The binder covers a strand of the endodeoxyribonuclease RusA from Hyphomicrobiales, along with neighboring loops and a small piece of helix. The surface mixes hydrophobic side chains with acidic ones and offers backbone groups for hydrogen bonding. All structures and binding outcomes here come from computer predictions, not from measurements.

Target sequence: MIRLELPFPPSVNAMYANGGNKRGRHKTARYKAWMTEAGYRIKDSHRQGLREYSLSVAVKRPDKRCRDIDNLVKPINDLLQGSGIIKNDSHCEQLTLSWDSTLNCECLVCVEPFQLTSREDDHHGERCQ

Starting minibinder, 67 residues: QHYITMTLIPRAPSLARAEARVRRRLAADPAYAGIRLLRIEPRPDGRYAIRFRAPRETLKGGRFPNV

Here is the predicted structure of the unmutated complex.
């Protein structure tokens, strides 16, 4: 199990902007700053190149402005793939997303290998800790 | 696999309110087409685990239902 304590991730709306001078999207300073800070939390022992994986994300700070949870998973998967923790973010097999006020950090990410030969749709294999 | 198992653990809604909101949102909002509520289970800590089966493309963008 790979465990990361991260700063609160940017929402998808905060990762990209349509530039007035450039066509298409580009990454914002907020996204780049988050990636840099989160990157300092990654050790060589985390870079396991997982294929199929289970992802658990727990966040401490609730956002009452939004009725639905913004997709916090996209920047986390970008970090995991870019740092070599996972091979490809298309191989996520399970996702757990939780609000947890008891965390000692803003965002707790747990990543585990997922065994395709043991997949069961209704069984509980989602424990991170 | 075309689907992923997704679990949400909200802050502190009542079970009845959470179930009603989830069912209403999944039925009414086309952004959640293809997401299927599997079950809602109580946790030892007094919160609820809300389990979905969702298309894999859900991880690429958009929002997750909040209850």
């Amino acid at each position: 199990m790979i465990r990361l304590e991260l700063p609160f991730p940017p929402s998808v709306n905060a990762m990209y902007a349509n530039g007035g001078n450039k066509r298409g999207r580009h990454k914002t300073a907020r996204y780049k700053a988050w990636m840099t800070e989160a990157g300092y939390r990654i050790k060589d022992s985390h870079r396991q190149g997982l294929r199929e994986y289970s992802l658990s994300v727990a966040v401490k700070r609730p956002d009452k402005r939004c009725r639905d949870i913004d997709n916090l998973v996209k920047p986390i998967n970008d970090l995991l793939q870019g740092s070599g923790i996972i091979k490809n973010d298309s191989h996520c097999e399970q996702l757990t997303l939780s609000w947890d006020s008891t965390l000692n950090c803003e965002c707790l990410v747990c990543v585990e290998p997922f065994q395709l030969t043991s997949r069961e749709d209704d069984h509980h294999g989602e424990r991170c800790q | 696999q075309h689907y992923i198992t997704m679990t949400l653990i909200p802050r502190a809604p009542s079970l009845a309110r959470a179930e009603a909101r989830v069912r209403r949102r999944l039925a009414a909002d086309p952004a959640y087409a293809g997401i299927r509520l599997l079950r809602i289970e109580p946790r030892p800590d007094g919160r609820y685990a809300i389990r979905f089966r969702a298309p894999r493309e859900t991880l690429k963008g958009g929002r997750f239902p909040n209850v």

At the outset, the binder's first strand pairs with the target from Glu93 to Trp99, with binder Met6 and Leu8 against target Leu95 and Leu97. Binder Arg56 reaches the loop at target Ser90 to Glu93, while the binder's tail follows target Arg67 to Asn71. Every substitution is in the binder, and each variant is built on the running best and compared with it.

## Variant 1: position 4

What does p.Ile4Met do in the binder's first strand?

Result: Predicted affinity falls. Ile4 packs against target Cys92, Glu93 and Gln94, whereas methionine trades Gln94 for Leu95. The binder shifts, and despite a new hydrogen bond from its Asn66 to target Asp68, it loses others to Asp68, Cys92 and Asn71. The branched isoleucine may hold the strand in place better, and it stays.

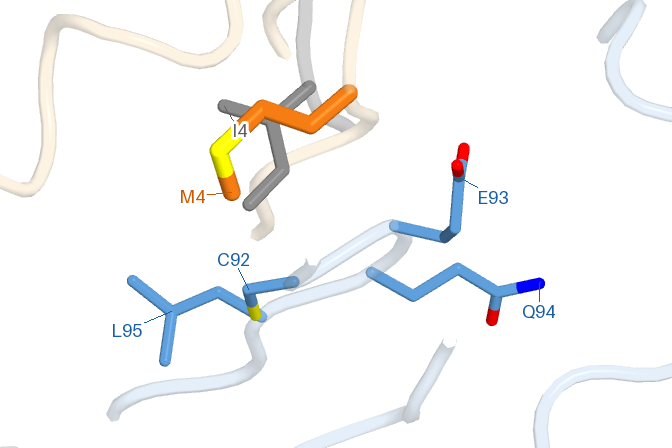
Close-up of p.Ile4Met with target Cys92 to Leu95, showing the old side chain in gray, the new in orange and the target in blue. Here and below, any dashes link polar atoms that lie close in one sampled model; the discussion ignores those that don't recur across predictions.

## Variant 2: position 64

How does p.Phe64Leu fare in the tail loop?

Result: The variant ranks about level with the running best. Phe64 rests against target Ile69, Asn71, Val73, Leu95 and Leu97. The smaller leucine keeps only the Asn71 packing and the backbone hydrogen bond to Ile69. The contacts do not explain why this costs so little. The starting design remains the running best.

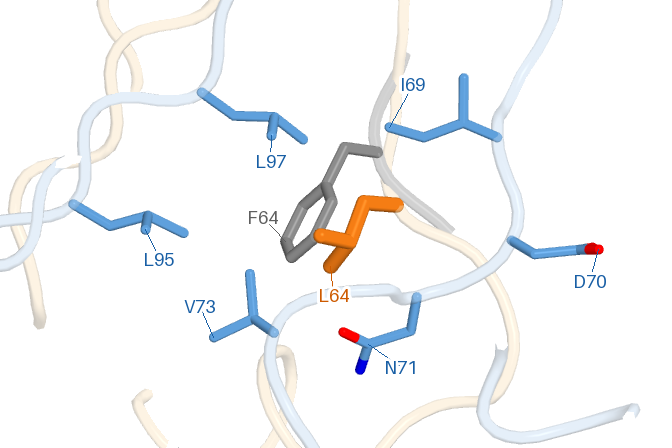
The p.Phe64Leu site with target Ile69, Asn71, Val73, Leu95 and Leu97.

## Variant 3: positions 4, 5, 8 and 47

What happens with p.Ile4Leu, p.Thr5Arg and p.Leu8Ala in the first strand, plus p.Arg47Phe in the third?

Result: Predicted affinity decreases sharply, and the binder can no longer be placed reliably. All the replaced residues touch the target: Ile4 near Glu93, Thr5 through backbone pairing, Leu8 at Leu97 and Arg47 at the backbone of Trp99. Alanine offers less hydrophobic surface and phenylalanine cannot make arginine's hydrogen bond, but no single substitution can be blamed. None is kept.

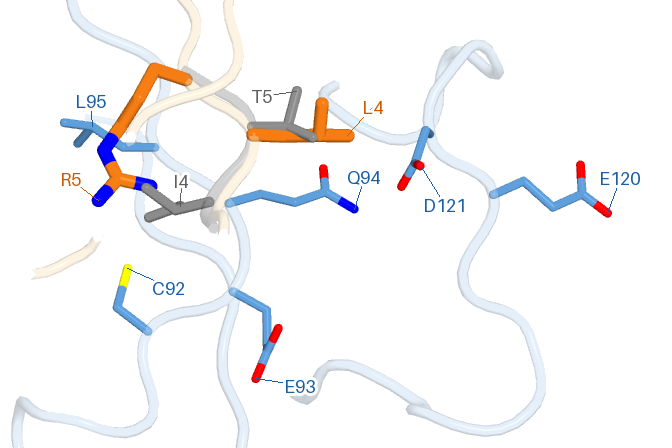
The p.Ile4Leu and p.Thr5Arg sites near target Cys92 to Leu95, with the variant laid onto the earlier pose.

## Variant 4: positions 6, 11, 61 and 64

What comes of combining p.Met6Leu in the first strand, p.Gly61Asn in the second helix, and p.Arg11Glu and p.Phe64Leu in loops?

Result: Predicted affinity is essentially unchanged. Leu6 keeps methionine's contact with target Leu95, and Glu11 stays against Trp99 while adding a salt bridge to target Arg61. However, Asn61 loses the backbone bond to target Asn71, Leu64 leaves the hydrophobic residues for Asp70, and binder Arg25 and Tyr32 release Asp68. Gains and losses may cancel. The running best stands.

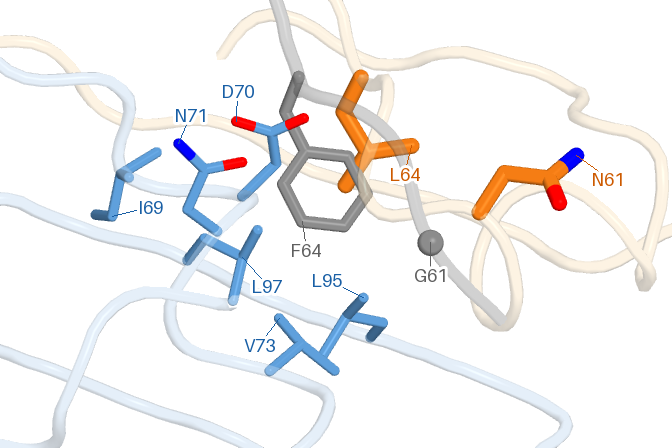
The p.Gly61Asn and p.Phe64Leu sites with target Ile69, Asp70, Asn71 and Val73.

## Variant 5: positions 4, 38, 41 and 56

How does the binder respond to p.Ile4Asn, p.Leu38Thr and p.Glu41Val in its strands, with p.Arg56Tyr in its second helix?

Result: The set is computed to be strongly unfavorable, and no dependable complex emerges. Leu38 and Glu41 have no lasting target contact to lose. Asparagine makes the Ile4 packing site polar, and tyrosine removes the charge that pairs Arg56 with target Glu93. Either could matter, as could changes to the fold. The set is dropped.

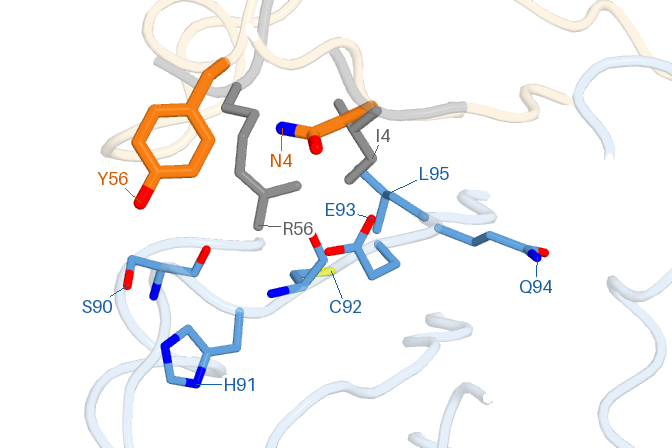
The p.Ile4Asn and p.Arg56Tyr sites near target Ser90 to Leu95, with the variant overlaid on the earlier pose.

## Variant 6: positions 6, 32, 39 and 41

What is the effect of p.Met6Glu, p.Arg39Val and p.Glu41Asp in the strands, together with p.Tyr32Glu in a loop?

Result: This variant ranks far lower, and its position on the target is uncertain. Glutamate replaces both the methionine against target Leu95 and the tyrosine bonded to Asp68, while positions 39 and 41 have no regular contact beforehand. Negative charge plausibly suits neither a leucine nor an aspartate neighbor, though the effects are not separated. Nothing carries forward.

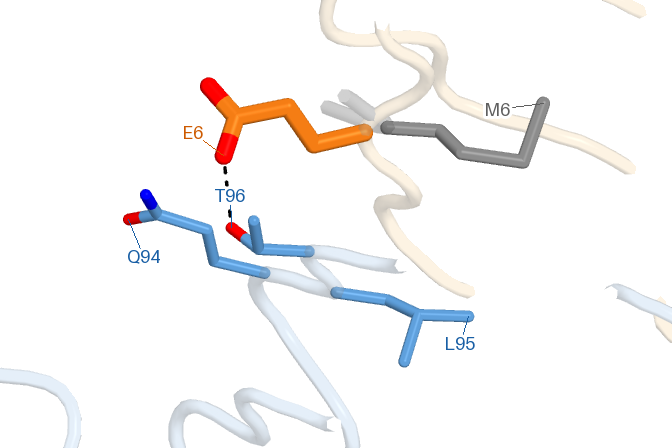
The p.Met6Glu site beside target Gln94, Leu95 and Thr96.

## Variant 7: positions 9, 25, 51 and 59

Where do p.Ile9Phe in a loop, p.Arg51Glu in the third strand, and the helix substitutions p.Arg25Lys and p.Leu59Phe leave the design?

Result: Together they are predicted to impair binding. Phe9 touches target Thr96 and Ser98 but lacks isoleucine's backbone bonds to Leu97 and Trp99. Lys25 loses the salt bridge to Asp68, Phe59 exchanges Cys92 for Val73, and Glu51 gives up only glancing contacts. The bulkier rings may contribute to the accompanying shift in pose. The running best is unchanged.

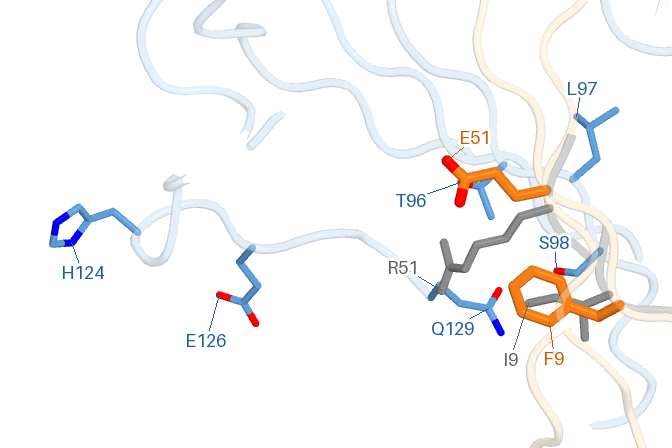
The p.Ile9Phe and p.Arg51Glu sites with target Thr96 to Ser98, His124 and Glu126.

## Variant 8: position 6

What does p.Met6Leu do alone in the first strand?

Result: Predicted affinity rises sharply. Both side chains pack against target Leu95, but the binder settles differently. Its Phe64 gains packing and a backbone bond with Asp70, while Ile9 and Arg11 let go of Trp99 and Arg25 lets go of Asp68. The less flexible leucine may fit Leu95 more snugly, although the contacts hardly account for so large a gain. The other substitutions in variant 4 apparently masked it. This becomes the running best.

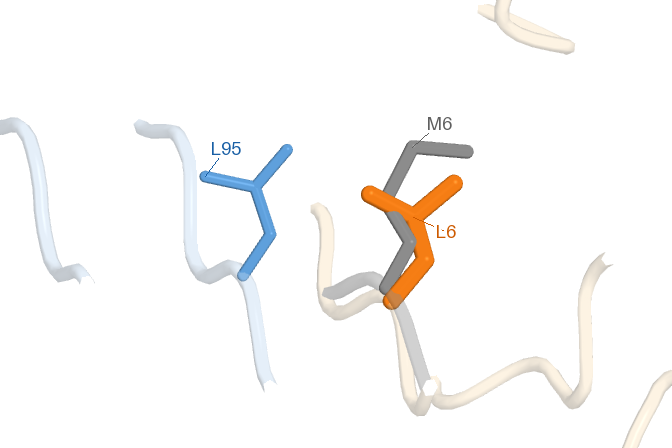
The p.Met6Leu site against target Leu95.

## Variant 9: position 58

How does p.Thr58Phe play out in the second helix?

Result: Predicted affinity decreases. Neither residue makes lasting contact with the target, so the effect is probably indirect. The pose moves, restoring bonds to target Asp68 but separating binder Leu59 from Leu95 and breaking the Phe64 backbone bond to Asp70. Thr58 stays.

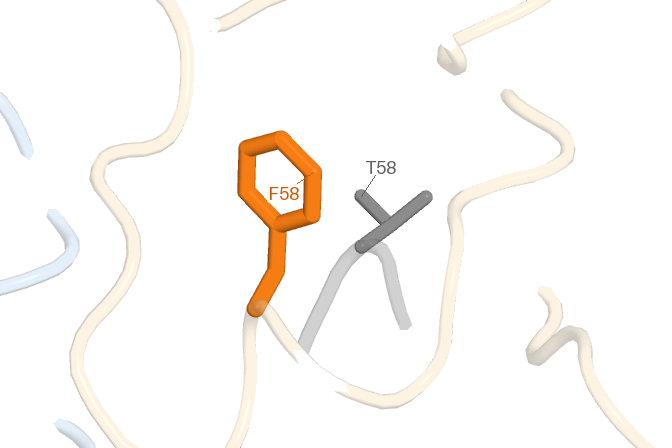
The p.Thr58Phe site, with no target residue close enough to be drawn.

## Variant 10: position 7

What follows from p.Thr7Phe in the first strand?

Result: The substitution is computed to be unfavorable. Phenylalanine keeps threonine's backbone bonds to target Leu95 and Leu97 and its packing on Thr96, and even reaches Gln94. The extra contact does not pay, perhaps because these polar neighbors offer a large ring little. Threonine is retained.

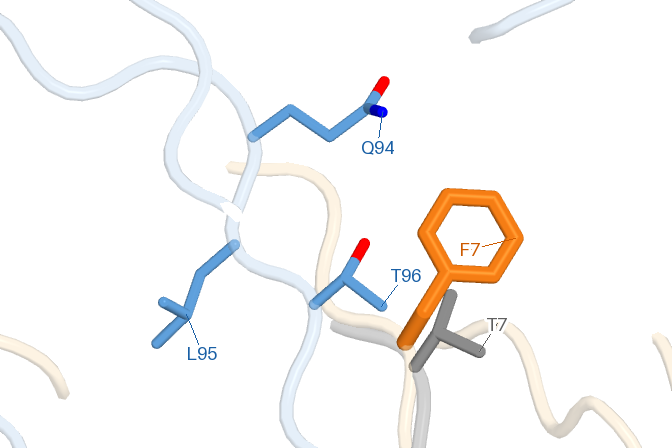
The p.Thr7Phe site with target Gln94, Leu95 and Thr96.

## Variant 11: position 64

What does p.Phe64Leu do in the tail now that Leu6 is present?

Result: The variant ranks lower. Leucine keeps the contacts with target Asp70 but does not reach Val73, Leu95 or Leu97 as the ring does. Since the same substitution is neutral in the starting design, the value of that packing seems to depend on the pose. The running best keeps Phe64.

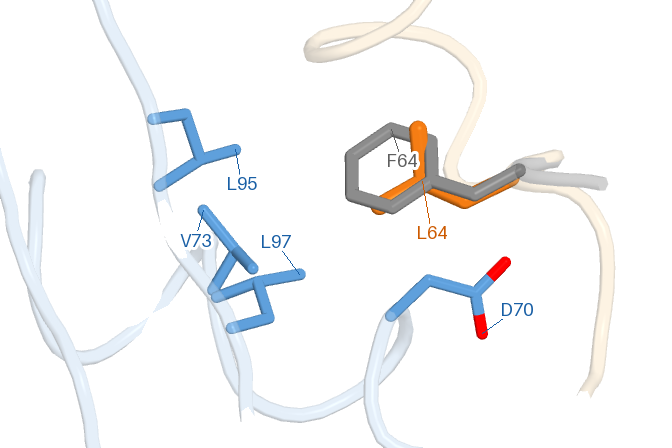
The p.Phe64Leu site with target Asp70, Val73, Leu95 and Leu97.

## Variant 12: positions 3, 6, 9 and 64

How do p.Tyr3Ile and p.Leu6Ile in the first strand combine with p.Ile9Val and p.Phe64Leu in the loops?

Result: Predicted affinity falls steeply. Position 3 remains at the fringe, but Ile6 only grazes target Leu95, and Leu64 again misses the hydrophobic patch. Val9 gains a backbone bond to Leu97 and loses Thr96. Thinner packing around Leu95 is a plausible cause, though the substitutions are not tested apart. All are discarded.

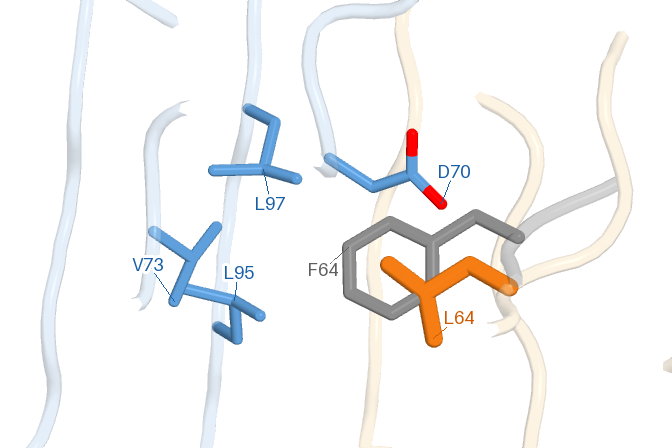
This variant's p.Phe64Leu site near target Asp70, Val73, Leu95 and Leu97.

## Variant 13: position 7

What is the effect of p.Thr7Ser in the first strand?

Result: It is predicted to impair binding. Serine keeps the backbone bonds to target Leu95 and Leu97 and still touches Thr96, so the contacts show no clear cause. Threonine's branched side chain favors strand geometry, which may be what both serine and phenylalanine supply less well. Thr7 stays.

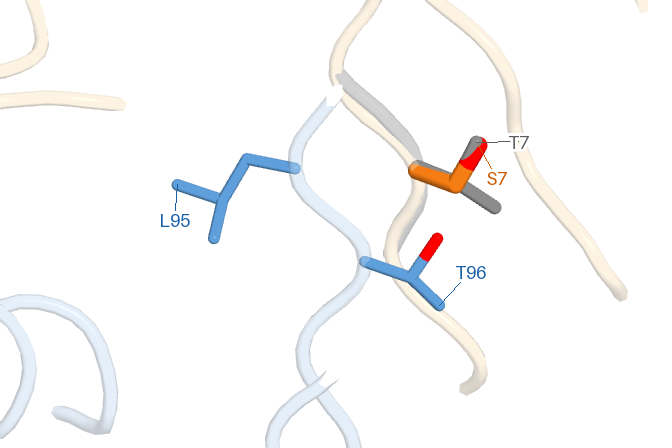
The p.Thr7Ser site beside target Leu95 and Thr96.

## Variant 14: position 7

And what about p.Thr7Met at the same strand position?

Result: Predicted affinity decreases greatly. The local contacts again survive. Elsewhere, target Asp122 forms a salt bridge with binder Arg51 but also comes near the like-charged Glu41. Methionine fits the idea that this position prefers a compact, branched residue, though the size of the drop is unexplained. It is not kept.

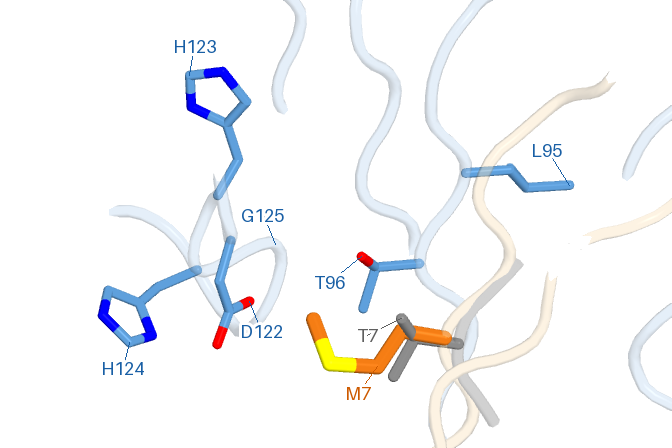
The p.Thr7Met site with target Leu95, Thr96 and Asp122 to Gly125.

## Variant 15: position 56

How does p.Arg56Glu affect the design from the second helix?

Result: The variant ranks much lower. Arginine donates hydrogen bonds to the backbone of target Ser90 and Cys92 and forms a salt bridge with Glu93. Glutamate merely rests against Ser90, and binder Leu59 also loses Cys92. This acidic loop appears to need a positively charged donor, consistent with the tyrosine in variant 5. Arg56 remains.

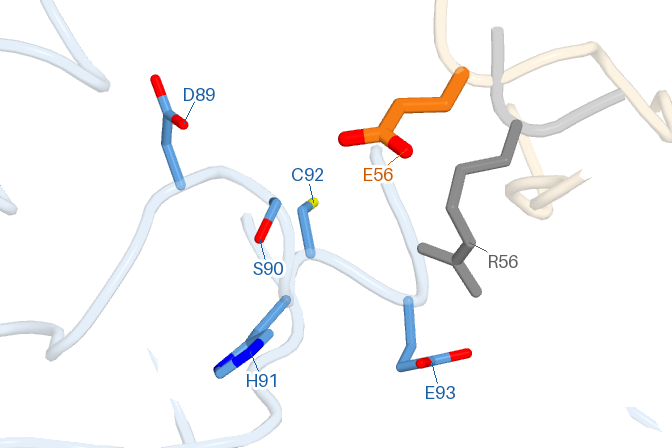
The p.Arg56Glu site with target Asp89 to Glu93.

## Variant 16: position 9

What does p.Ile9Gln do just after the first strand?

Result: The change is computed to be highly unfavorable. Glutamine keeps target Ser98 and gains a backbone bond to Leu97, but loses the packing on Thr96, as valine does in variant 12. Isoleucine's hydrophobic shape may matter more than that bond. It stays in the running best.

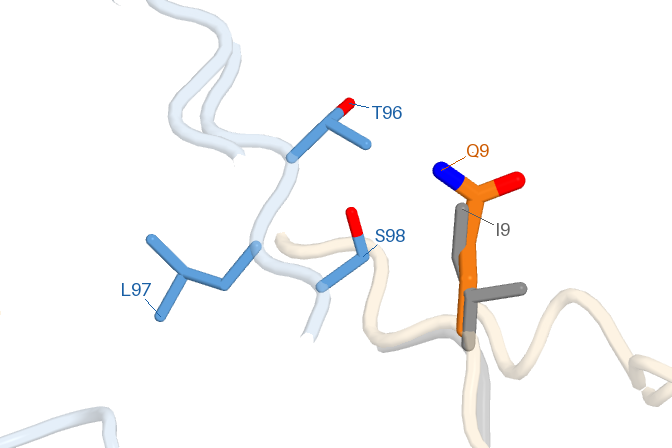
The p.Ile9Gln site with target Thr96, Leu97 and Ser98.

## Variant 17: positions 11, 15, 61 and 64

What happens when p.Arg11Gln and p.Phe64Leu in the loops join p.Leu15Arg and p.Gly61Thr in the helices?

Result: Predicted affinity increases. Positions 11 and 15 have no lasting target contact before or after, but the pose changes. Thr61 makes a backbone bond with target Asn71 that glycine lacks in the running best, Gly62 bonds with Leu72, and Arg25 regains Asp68. Leu64 leaves phenylalanine's site, bonding to the Ile69 backbone and packing among Ile69, Leu72, Leu97, Ser98 and Trp99. This new seat may explain why leucine is now accommodated, but the credit belongs to the set. All four substitutions carry forward.

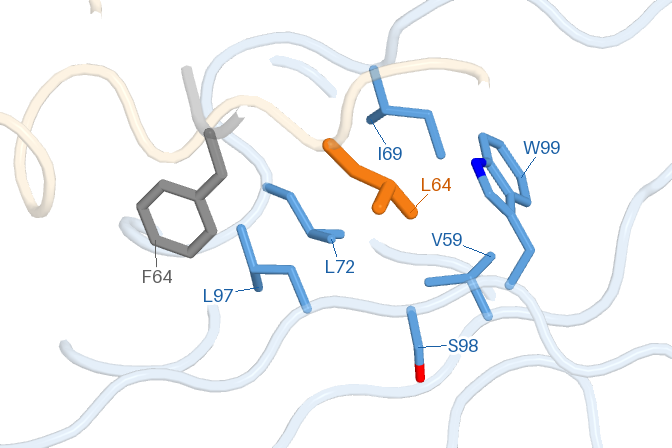
The p.Phe64Leu site with target Ile69, Leu72, Leu97 and Trp99, with the old binder laid onto the new pose.

## The overall best

Variant 17 is the best design, with a confidently modelled interface and a predicted affinity far above the start. It carries p.Met6Leu, p.Arg11Gln, p.Leu15Arg, p.Gly61Thr and p.Phe64Leu.

Final sequence: QHYITLTLIPQAPSRARAEARVRRRLAADPAYAGIRLLRIEPRPDGRYAIRFRAPRETLKTGRLPNV

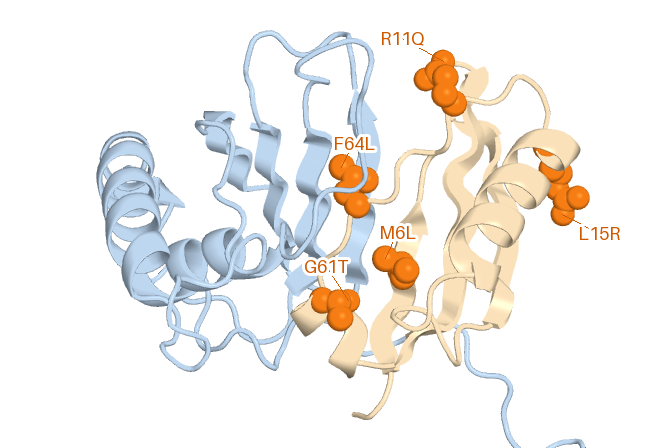
The final complex, with the target in pale blue, the binder in pale orange and the substituted side chains as orange spheres.

## What this target wants

The predictions favor a binder strand that pairs with target Glu93 to Leu97 through the backbones of Thr5 and Thr7. Along it, they prefer isoleucine at position 4, leucine at 6 against target Leu95, threonine at 7 and isoleucine at 9. Leu8 and Leu59 complete the hydrophobic cover over the target's leucines, though neither is tested alone.

They also favor arginine at position 56, facing target Ser90 to Glu93. The tail does best with its backbone bonded to target Ile69, Asn71 and Leu72 and a hydrophobic residue at 64: phenylalanine when Leu6 is the only change, or leucine in the final combination.

The changes they disfavor are a negative charge at 56, a polar glutamine at 9, a bulky ring at 58, and larger or smaller replacements for Thr7, even where these preserve or add contacts.